Substitutions in a nanobody designed against nucleoside 2-deoxyribosyltransferase

The nanobody covers a patch of helices and adjoining loops on nucleoside 2-deoxyribosyltransferase, together with both ends of the target chain. This surface mixes aliphatic side chains, arginines and exposed backbone. All structures and binding effects described here are computed rather than measured.

Target sequence: MAVYLAGPDVFLPDPAGRAAALKSVCARHGLRGVSPLDALDGGDPAGWAALPEPLRIARRNEAHIAACAGLIANLTPFRGPSADVGTVFELGFMRALGRPVFGWSNAAQPFAARTLGFLGEAAAPDGQGGWRDGEGLLVEAFTLPAGGALADNLMVDGAVHASGGHLVVRDIRPASRWTDLAAFEHVVQLAAAALVL

Starting nanobody (VHH, 118 residues): EVQLVESGGRLVRTGGSLRLSCAASGSNVILDRSGWFRQAPGKEREVVALIFSVDSFTWHADFVKGRFTISRDNAKNTVYLQMNSLKPEDTAVYYCAAYSAEVIKGYWGQGTQVTVSS

Structure prediction before any mutation:
């Protein structure tokens, strides 16, 4: 059973080595990992030959997603307080196909706190228990029951929940944030069980 | 409450064909995916095929590829498993199952026995 492996992992120094490592974890749990770096079965359709490379890659990634039974997203915050926007788009694409989506993150700080940290001194209390940035825009601060917190924007956490997926978050030191795969292996184990009902 | 009722299981000869049906009834909860599972005596239950509701994407286990085909008739709320080129190792109880993300719940039928004789 195939799962699409979404994430900023393609931007790592050795993206092919990372893809192989992720696929190896998937295989130990009876899943076939599909990387954005993989060729399509039968190659790209001939009608794509005239497209600029970034547009071909986008179509190839969507074709991979459409051929998978589920998606596992690396939601570790990337170049800001949120997950990679391309990864979030792909997660939403699979969610719209009505298939389960799963996420993992190596950053345990709640989304609201990460956003405030990113804004630094530009963020100010609004006097009503909330925060606004230096442009007066509201900082998202939704909470979950029992003192729980969102790992990212409510649409991300919400998509995982609504799809029947799982979100695994670990507090990994910054030096290992892009190399530690313990959260990934845990979410792969959960995905393997969930995909068979 | 959603109820799944399988039918069509019987004794067939090796190389024969059989079509299983799974009728869904009850509440109007959206079923995001449905599938067929099987369990042989002394073995763990295993997934045979899945069908997803939005675009009718299908997946088949490697041990049945080219022999079994899952399909759906939306008008009858029924999922099928067409089983061709049957082998003795296909002998099992076959279960229909469905999942609803809306209520975060899986549903199972009672099972139907398929027996493939030599």

Numbering runs sequentially along each chain and follows no antibody scheme. Each round is compared with the parent sequence, the best design so far, and only substitutions from an improved variant are carried forward.

1. What does p.Tyr99Thr, in CDR3, do to predicted binding?

Result: It weakens predicted binding greatly, and the start remains the parent sequence. The binder's Tyr99 lies against target Gly164 and Leu197, whereas the threonine variant cannot be placed on the target with confidence. A short, branched side chain probably cannot span the space that the aromatic ring fills.

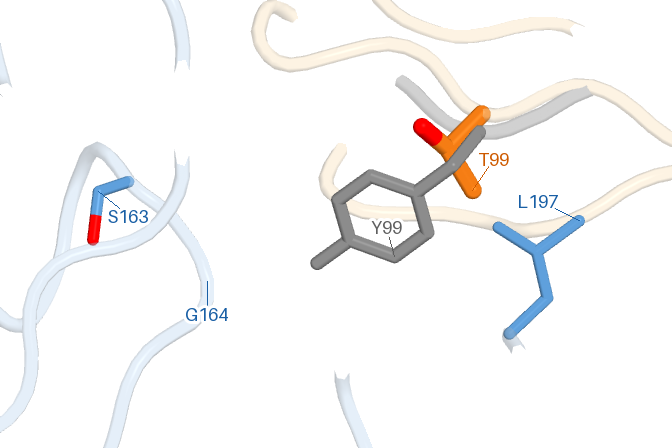
The p.Tyr99Thr variant is overlaid on the parent pose near target Ser163, Gly164 and Leu197, with the old side chain gray, the new one orange and target residues blue. Only one of the repeated predictions is pictured each time, with dashes for its possible hydrogen bonds; only those that persist from model to model count as bonds in the text.

2. Does p.Phe57His, in CDR2, damage the modelled interface?

Result: No, binding is predicted to benefit, and this variant becomes the parent sequence. The binder's Phe57 touches target Ala67, Cys68 and Arg99; histidine keeps Ala67 and Arg99. Elsewhere, binder Asp32 meets target Gly98, binder Tyr99 gains a hydrogen bond to the backbone of target Ala162, and binder Arg33 moves its hydrogen bond from the backbone of target Ala194 to that of Ser163. Binder Ala101 loses contact with target Ser163. The gain may come from this wider adjustment as much as from the smaller, more polar ring.

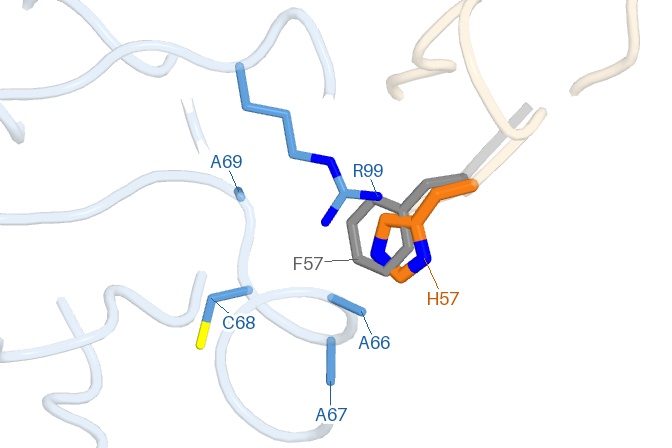
The p.Phe57His substitution is shown with target Ala66, Ala67, Cys68, Ala69 and Arg99.

3. Is p.His57Met + p.Ala101Ser, in CDR2 and CDR3, tolerated without loss of predicted affinity?

Result: Yes, predicted affinity even improves, and both substitutions are kept. The binder's flexible Met57 stays against target Arg99 and exchanges Ala67 for Cys68. Binder Ala101 only grazes target Arg95 and Ala162, while serine forms a hydrogen bond to Arg95 and rests against Ala162. Adding a hydroxyl with little extra bulk plausibly helps, although the paired change leaves the credit unassigned.

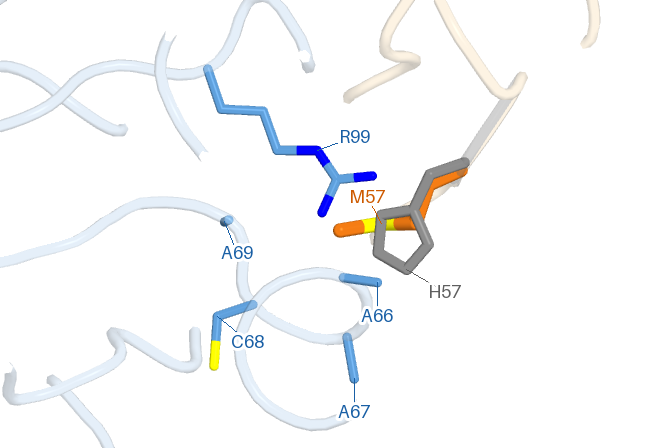
The p.His57Met substitution is shown with target Ala66, Ala67, Cys68, Ala69 and Arg99.

4. Is the target expected to be bound less tightly after p.Ser53Asn + p.Gly106Thr, in CDR2 and CDR3?

Result: No, it is predicted to be bound more tightly, and both substitutions join the parent sequence. Binder position 53 has no lasting target contact before or after, and Thr106 just brushes target Leu197, which glycine does not steadily reach. Binder Arg33 gains a hydrogen bond to the backbone of target Gly98, while target Leu197 trades contact with binder Trp108 for Leu50. The substituted residues' own contacts explain little, so the effect may work through loop shape.

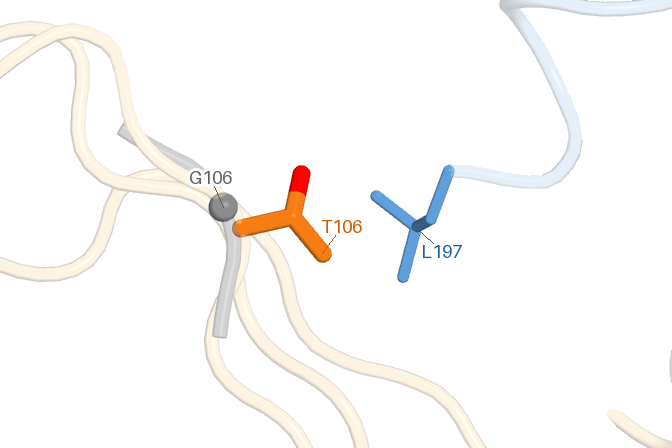
The p.Gly106Thr substitution is shown beside target Leu197.

5. How does predicted affinity change with p.Asp32His + p.Arg33Ser, both in CDR1?

Result: Predicted affinity falls steeply, and the pair is dropped. In the parent sequence, Asp32 forms a salt bridge with target Arg95 and touches Gly98. Binder Arg33 donates hydrogen bonds to the target backbone at Gly98 and Ser163 and lies along Pro100 and Leu197. The variant has no reliable modelled placement. Losing either the acid or the long donor could be responsible.

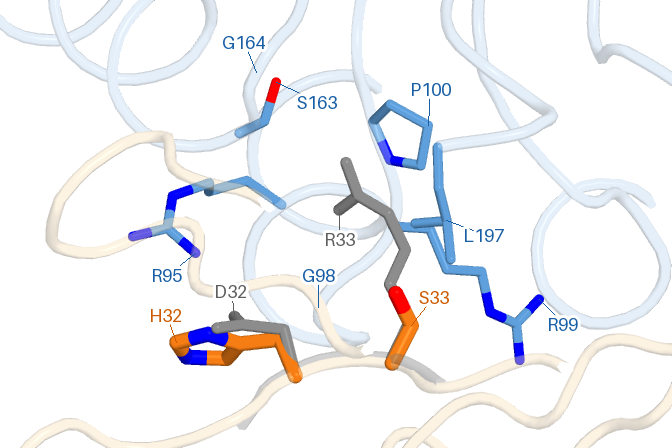
The p.Asp32His + p.Arg33Ser variant is overlaid on the parent pose near target Arg95, Gly98, Pro100, Ser163 and Leu197.

6. What does p.Arg33Ile + p.Ala97Trp, in CDR1 and CDR3, do to predicted binding?

Result: It weakens predicted binding severely, and neither substitution is kept. No trustworthy complex emerges. An isoleucine side chain cannot make the hydrogen bonds of binder Arg33, and tryptophan adds considerable bulk where binder Ala97 skims target Leu197. Lost bonding and crowding are both reasonable explanations.

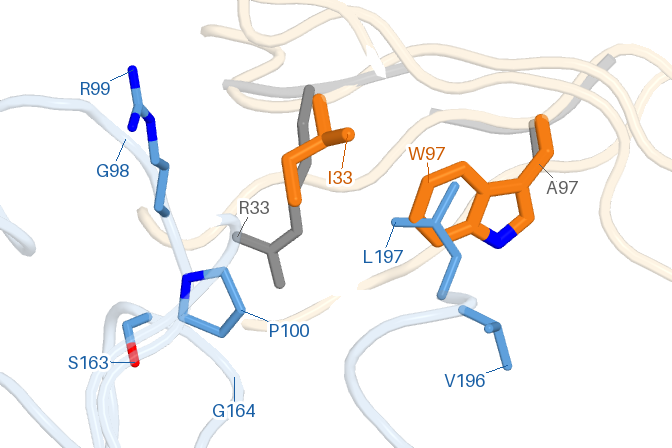
The p.Arg33Ile + p.Ala97Trp variant is overlaid on the parent pose near target Gly98, Pro100, Ser163 and Leu197.

7. Does p.Leu50Phe, in CDR2, damage the modelled interface?

Result: Yes, binding is predicted to suffer, so leucine stays. Binder Leu50 touches both ends of the target chain, Met1 and Leu197. Phenylalanine keeps Leu197 but exchanges Met1 for Val196. Since both side chains are hydrophobic, shape seems to matter here, with branched leucine fitting between the termini better than a flat ring.

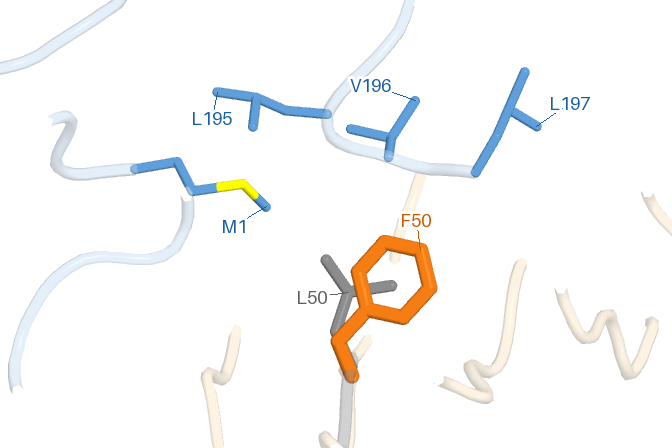
The p.Leu50Phe substitution is shown with target Met1, Leu195, Val196 and Leu197.

8. Is p.Phe52Tyr + p.Ile104Val, in CDR2 and CDR3, tolerated without loss of predicted affinity?

Result: Yes, predicted affinity is about unchanged, and the parent sequence stands. Binder Tyr52 rests against target Ala69 and Arg99, as phenylalanine does. The shorter Val104 keeps isoleucine's contact with target His161 but not Ala162, and binder Leu50 loses target Leu197. These conservative changes appear to preserve enough of the packing.

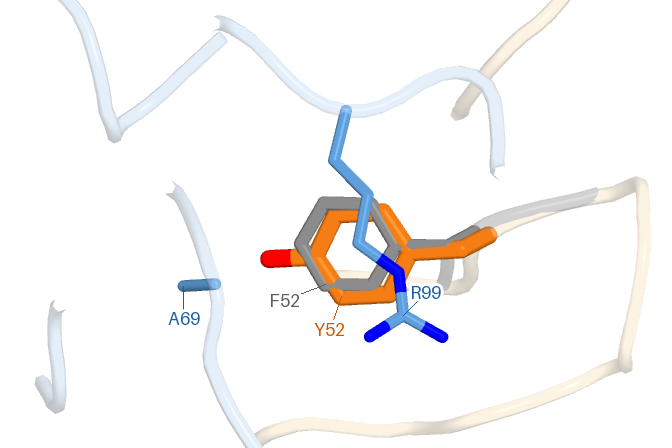
The p.Phe52Tyr substitution is shown with target Ala69 and Arg99.

9. Is the target expected to be bound less tightly after p.Leu50Ile + p.Phe52Ser, both in CDR2?

Result: Yes, far less tightly by prediction, and the pair is set aside. The variant's position on the target is uncertain. Serine removes the ring that covers target Ala69 and Arg99, while isoleucine moves the branch point of the side chain facing target Met1 and Leu197. Losing the ring is a plausible cause, but neither change is tested alone.

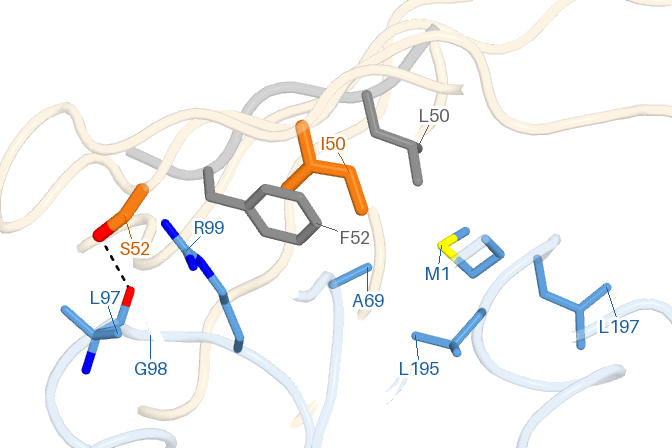
The p.Leu50Ile + p.Phe52Ser substitutions are shown with target Met1, Ala69, Arg99 and Leu197.

10. How does predicted affinity change with p.Leu50Ile + p.Tyr99Gly, in CDR2 and CDR3?

Result: Predicted affinity falls sharply, and the parent sequence is retained. Binder Tyr99 forms hydrogen bonds to the backbone of target Ala162 and Gly164 and lies over Ser163 and Gly164. Glycine removes that side chain, and no dependable binding arrangement is found. This agrees with round 1, although isoleucine at binder position 50 may add to the loss.

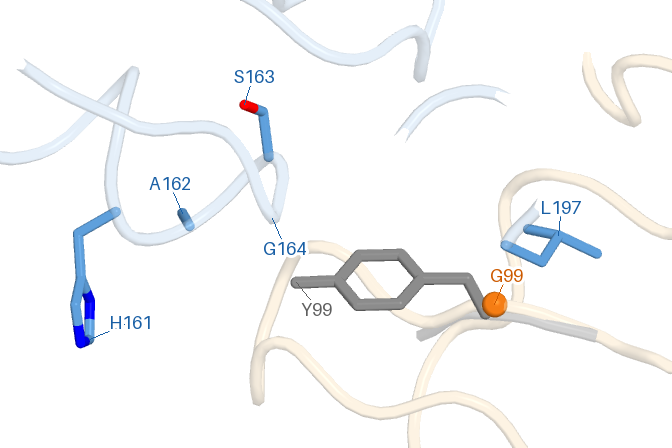
The p.Tyr99Gly substitution is overlaid on the parent pose near target Ala162, Ser163, Gly164 and Leu197.

11. What does p.Trp59Tyr + p.Ser101Tyr, in CDR2 and CDR3, do to predicted binding?

Result: It weakens predicted binding greatly, and both substitutions are discarded. Binder Tyr59 touches target Met1, as tryptophan does. Binder Tyr101 loses serine's hydrogen bond to target Arg95 and only grazes Gly98 and Ala162. Binder Asp32 also loses its salt bridge to target Arg95 and its contact with Gly98, and binder Arg33 loses its hydrogen bond to Gly98. The pattern suggests crowding at position 101, without excluding a cost at 59.

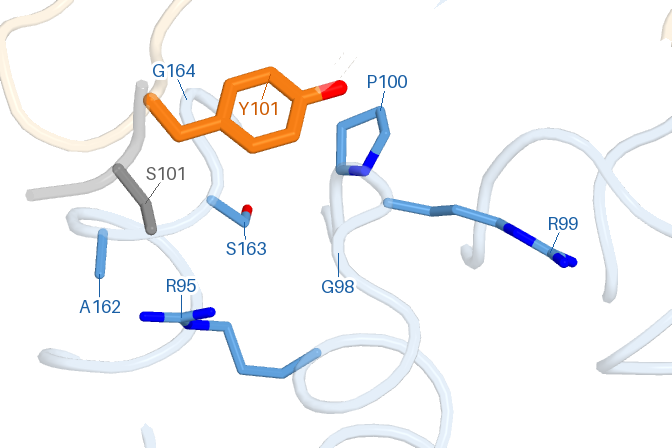
The p.Ser101Tyr substitution is shown with target Arg95, Gly98, Ala162 and their neighbors.

12. Does p.Arg33Glu + p.Ser101Met, in CDR1 and CDR3, damage the modelled interface?

Result: Yes, binding is predicted to suffer badly, and the pair is not kept. The variant cannot be positioned reliably. Glutamate puts a negative charge where arginine donates hydrogen bonds to target backbone carbonyls, and methionine lacks the hydroxyl that engages target Arg95. Either mismatch could account for the loss.

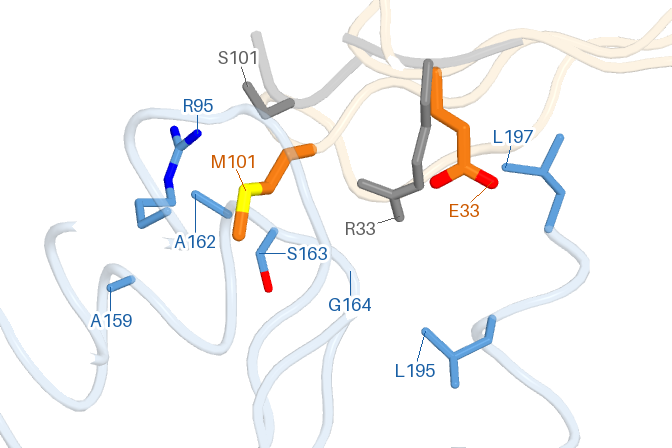
The p.Arg33Glu + p.Ser101Met variant is overlaid on the parent pose near target Arg95, Ala162, Ser163 and Leu197.

13. Is p.Ser101Leu, in CDR3, tolerated without loss of predicted affinity?

Result: No, much predicted affinity is lost, so serine stays. Leucine touches target Gly98 in place of Arg95 and Ala162. Binder Asp32 and Arg33 lose the same interactions as in round 11, and renewed contact between binder Trp108 and target Leu197 does not compensate. Here position 101 alone produces the disruption, probably because a larger side chain both removes a hydrogen bond and displaces CDR1 from its partners.

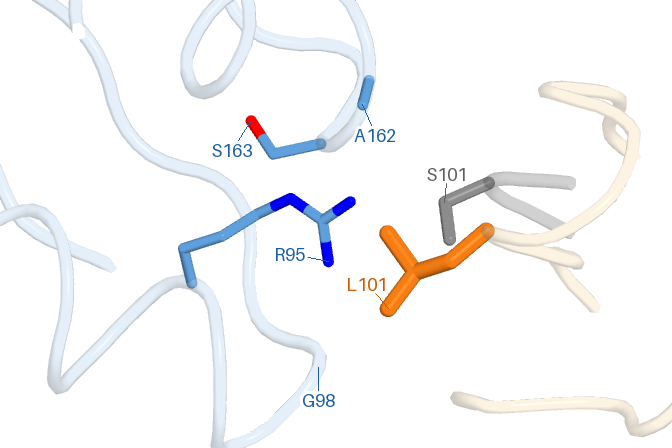
The p.Ser101Leu substitution is shown with target Arg95, Gly98, Ala162 and Ser163.

14. Is the target expected to be bound less tightly after p.Arg33Asn + p.Gly35Ser, both in CDR1?

Result: Yes, predicted binding is far weaker, and the parent sequence is unchanged. No convincing placement emerges. Asparagine can donate hydrogen bonds but is probably too short to bridge target Gly98 and Ser163 as arginine does. Serine also adds a side chain where binder Gly35 lightly meets target Leu197, so the cause may be shared.

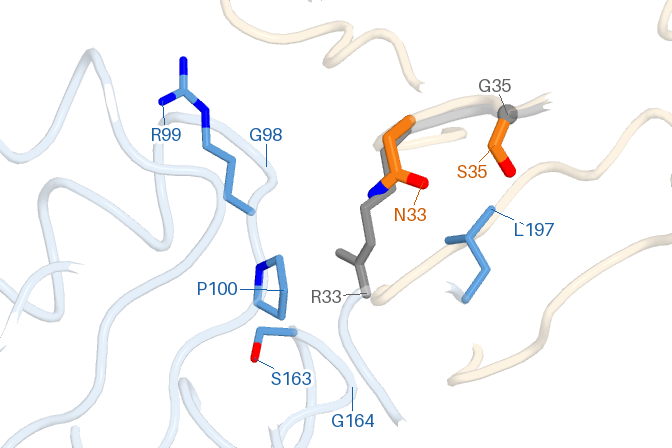
The p.Arg33Asn + p.Gly35Ser variant is overlaid on the parent pose near target Gly98, Pro100, Ser163 and Leu197.

15. How does predicted affinity change with p.Asp55Tyr, in CDR2?

Result: Predicted affinity falls a long way, and aspartate is retained. Binder Asp55 forms a salt bridge with target Arg99, whereas tyrosine lies against target Ala66 and Leu97. Binder Val54 gains a backbone hydrogen bond to target Arg99, and binder Met57 gains contact with target Ala67 and Cys68. These additions apparently cannot replace the charge pairing.

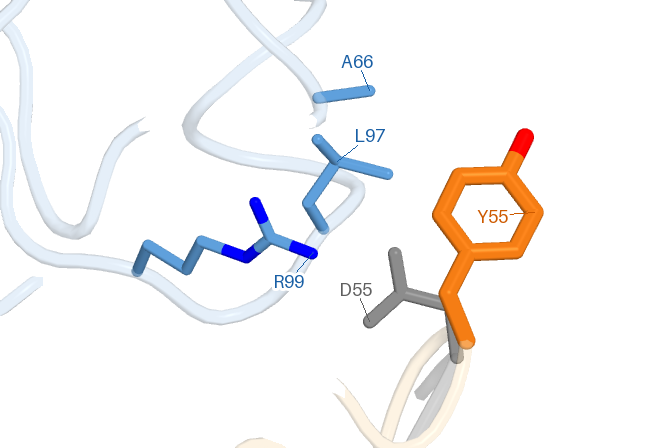
The p.Asp55Tyr substitution is shown with target Ala66, Leu97 and Arg99.

The best design overall comes from round 4 and differs from the start by p.Ser53Asn + p.Phe57Met + p.Ala101Ser + p.Gly106Thr. It is predicted to bind far better than the start, and its interface is modelled with confidence.

Final nanobody: EVQLVESGGRLVRTGGSLRLSCAASGSNVILDRSGWFRQAPGKEREVVALIFNVDSMTWHADFVKGRFTISRDNAKNTVYLQMNSLKPEDTAVYYCAAYSSEVIKTYWGQGTQVTVSS

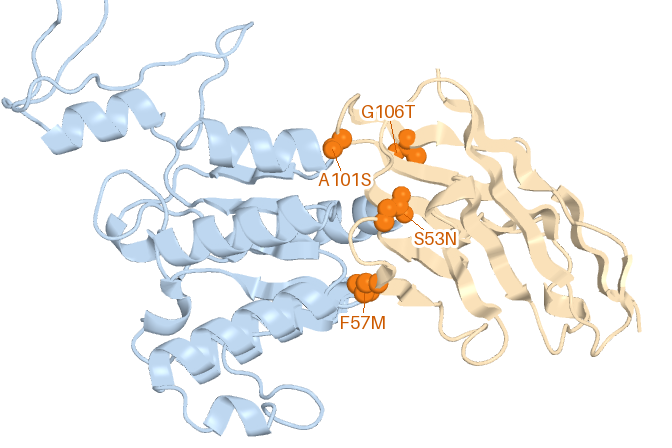
The whole final complex is shown with the target pale blue, the binder pale orange and the side chains that differ from the start as orange spheres.

Against this target, the predictions favor a binder that pairs acids with the arginines and offers hydrogen bonds to exposed backbone. Binder Asp55 and Asp32 meet target Arg99 and Arg95, respectively. Binder Tyr99 reaches the target backbone at Ala162 and Gly164, and binder Arg33 reaches it at Gly98 and Ser163. A small, polar serine suits binder position 101, beside target Arg95. Single substitutions support the choices at 55, 99 and 101, while the evidence for 32 and 33 comes from paired changes.

Around these polar contacts, the predictions favor well-fitted hydrophobic side chains on the binder: leucine at 50 between the target's termini, an aromatic ring at 52, methionine at 57, and isoleucine or valine at 104. Binder Trp59 and the unvaried framework residues Phe37 and Val47 also cover the target's chain ends. The changes to avoid, by prediction, are replacing the binder's Arg33 or either acid, shrinking its rings at 52 and 99, placing phenylalanine at 50, and putting a bulky side chain at 101.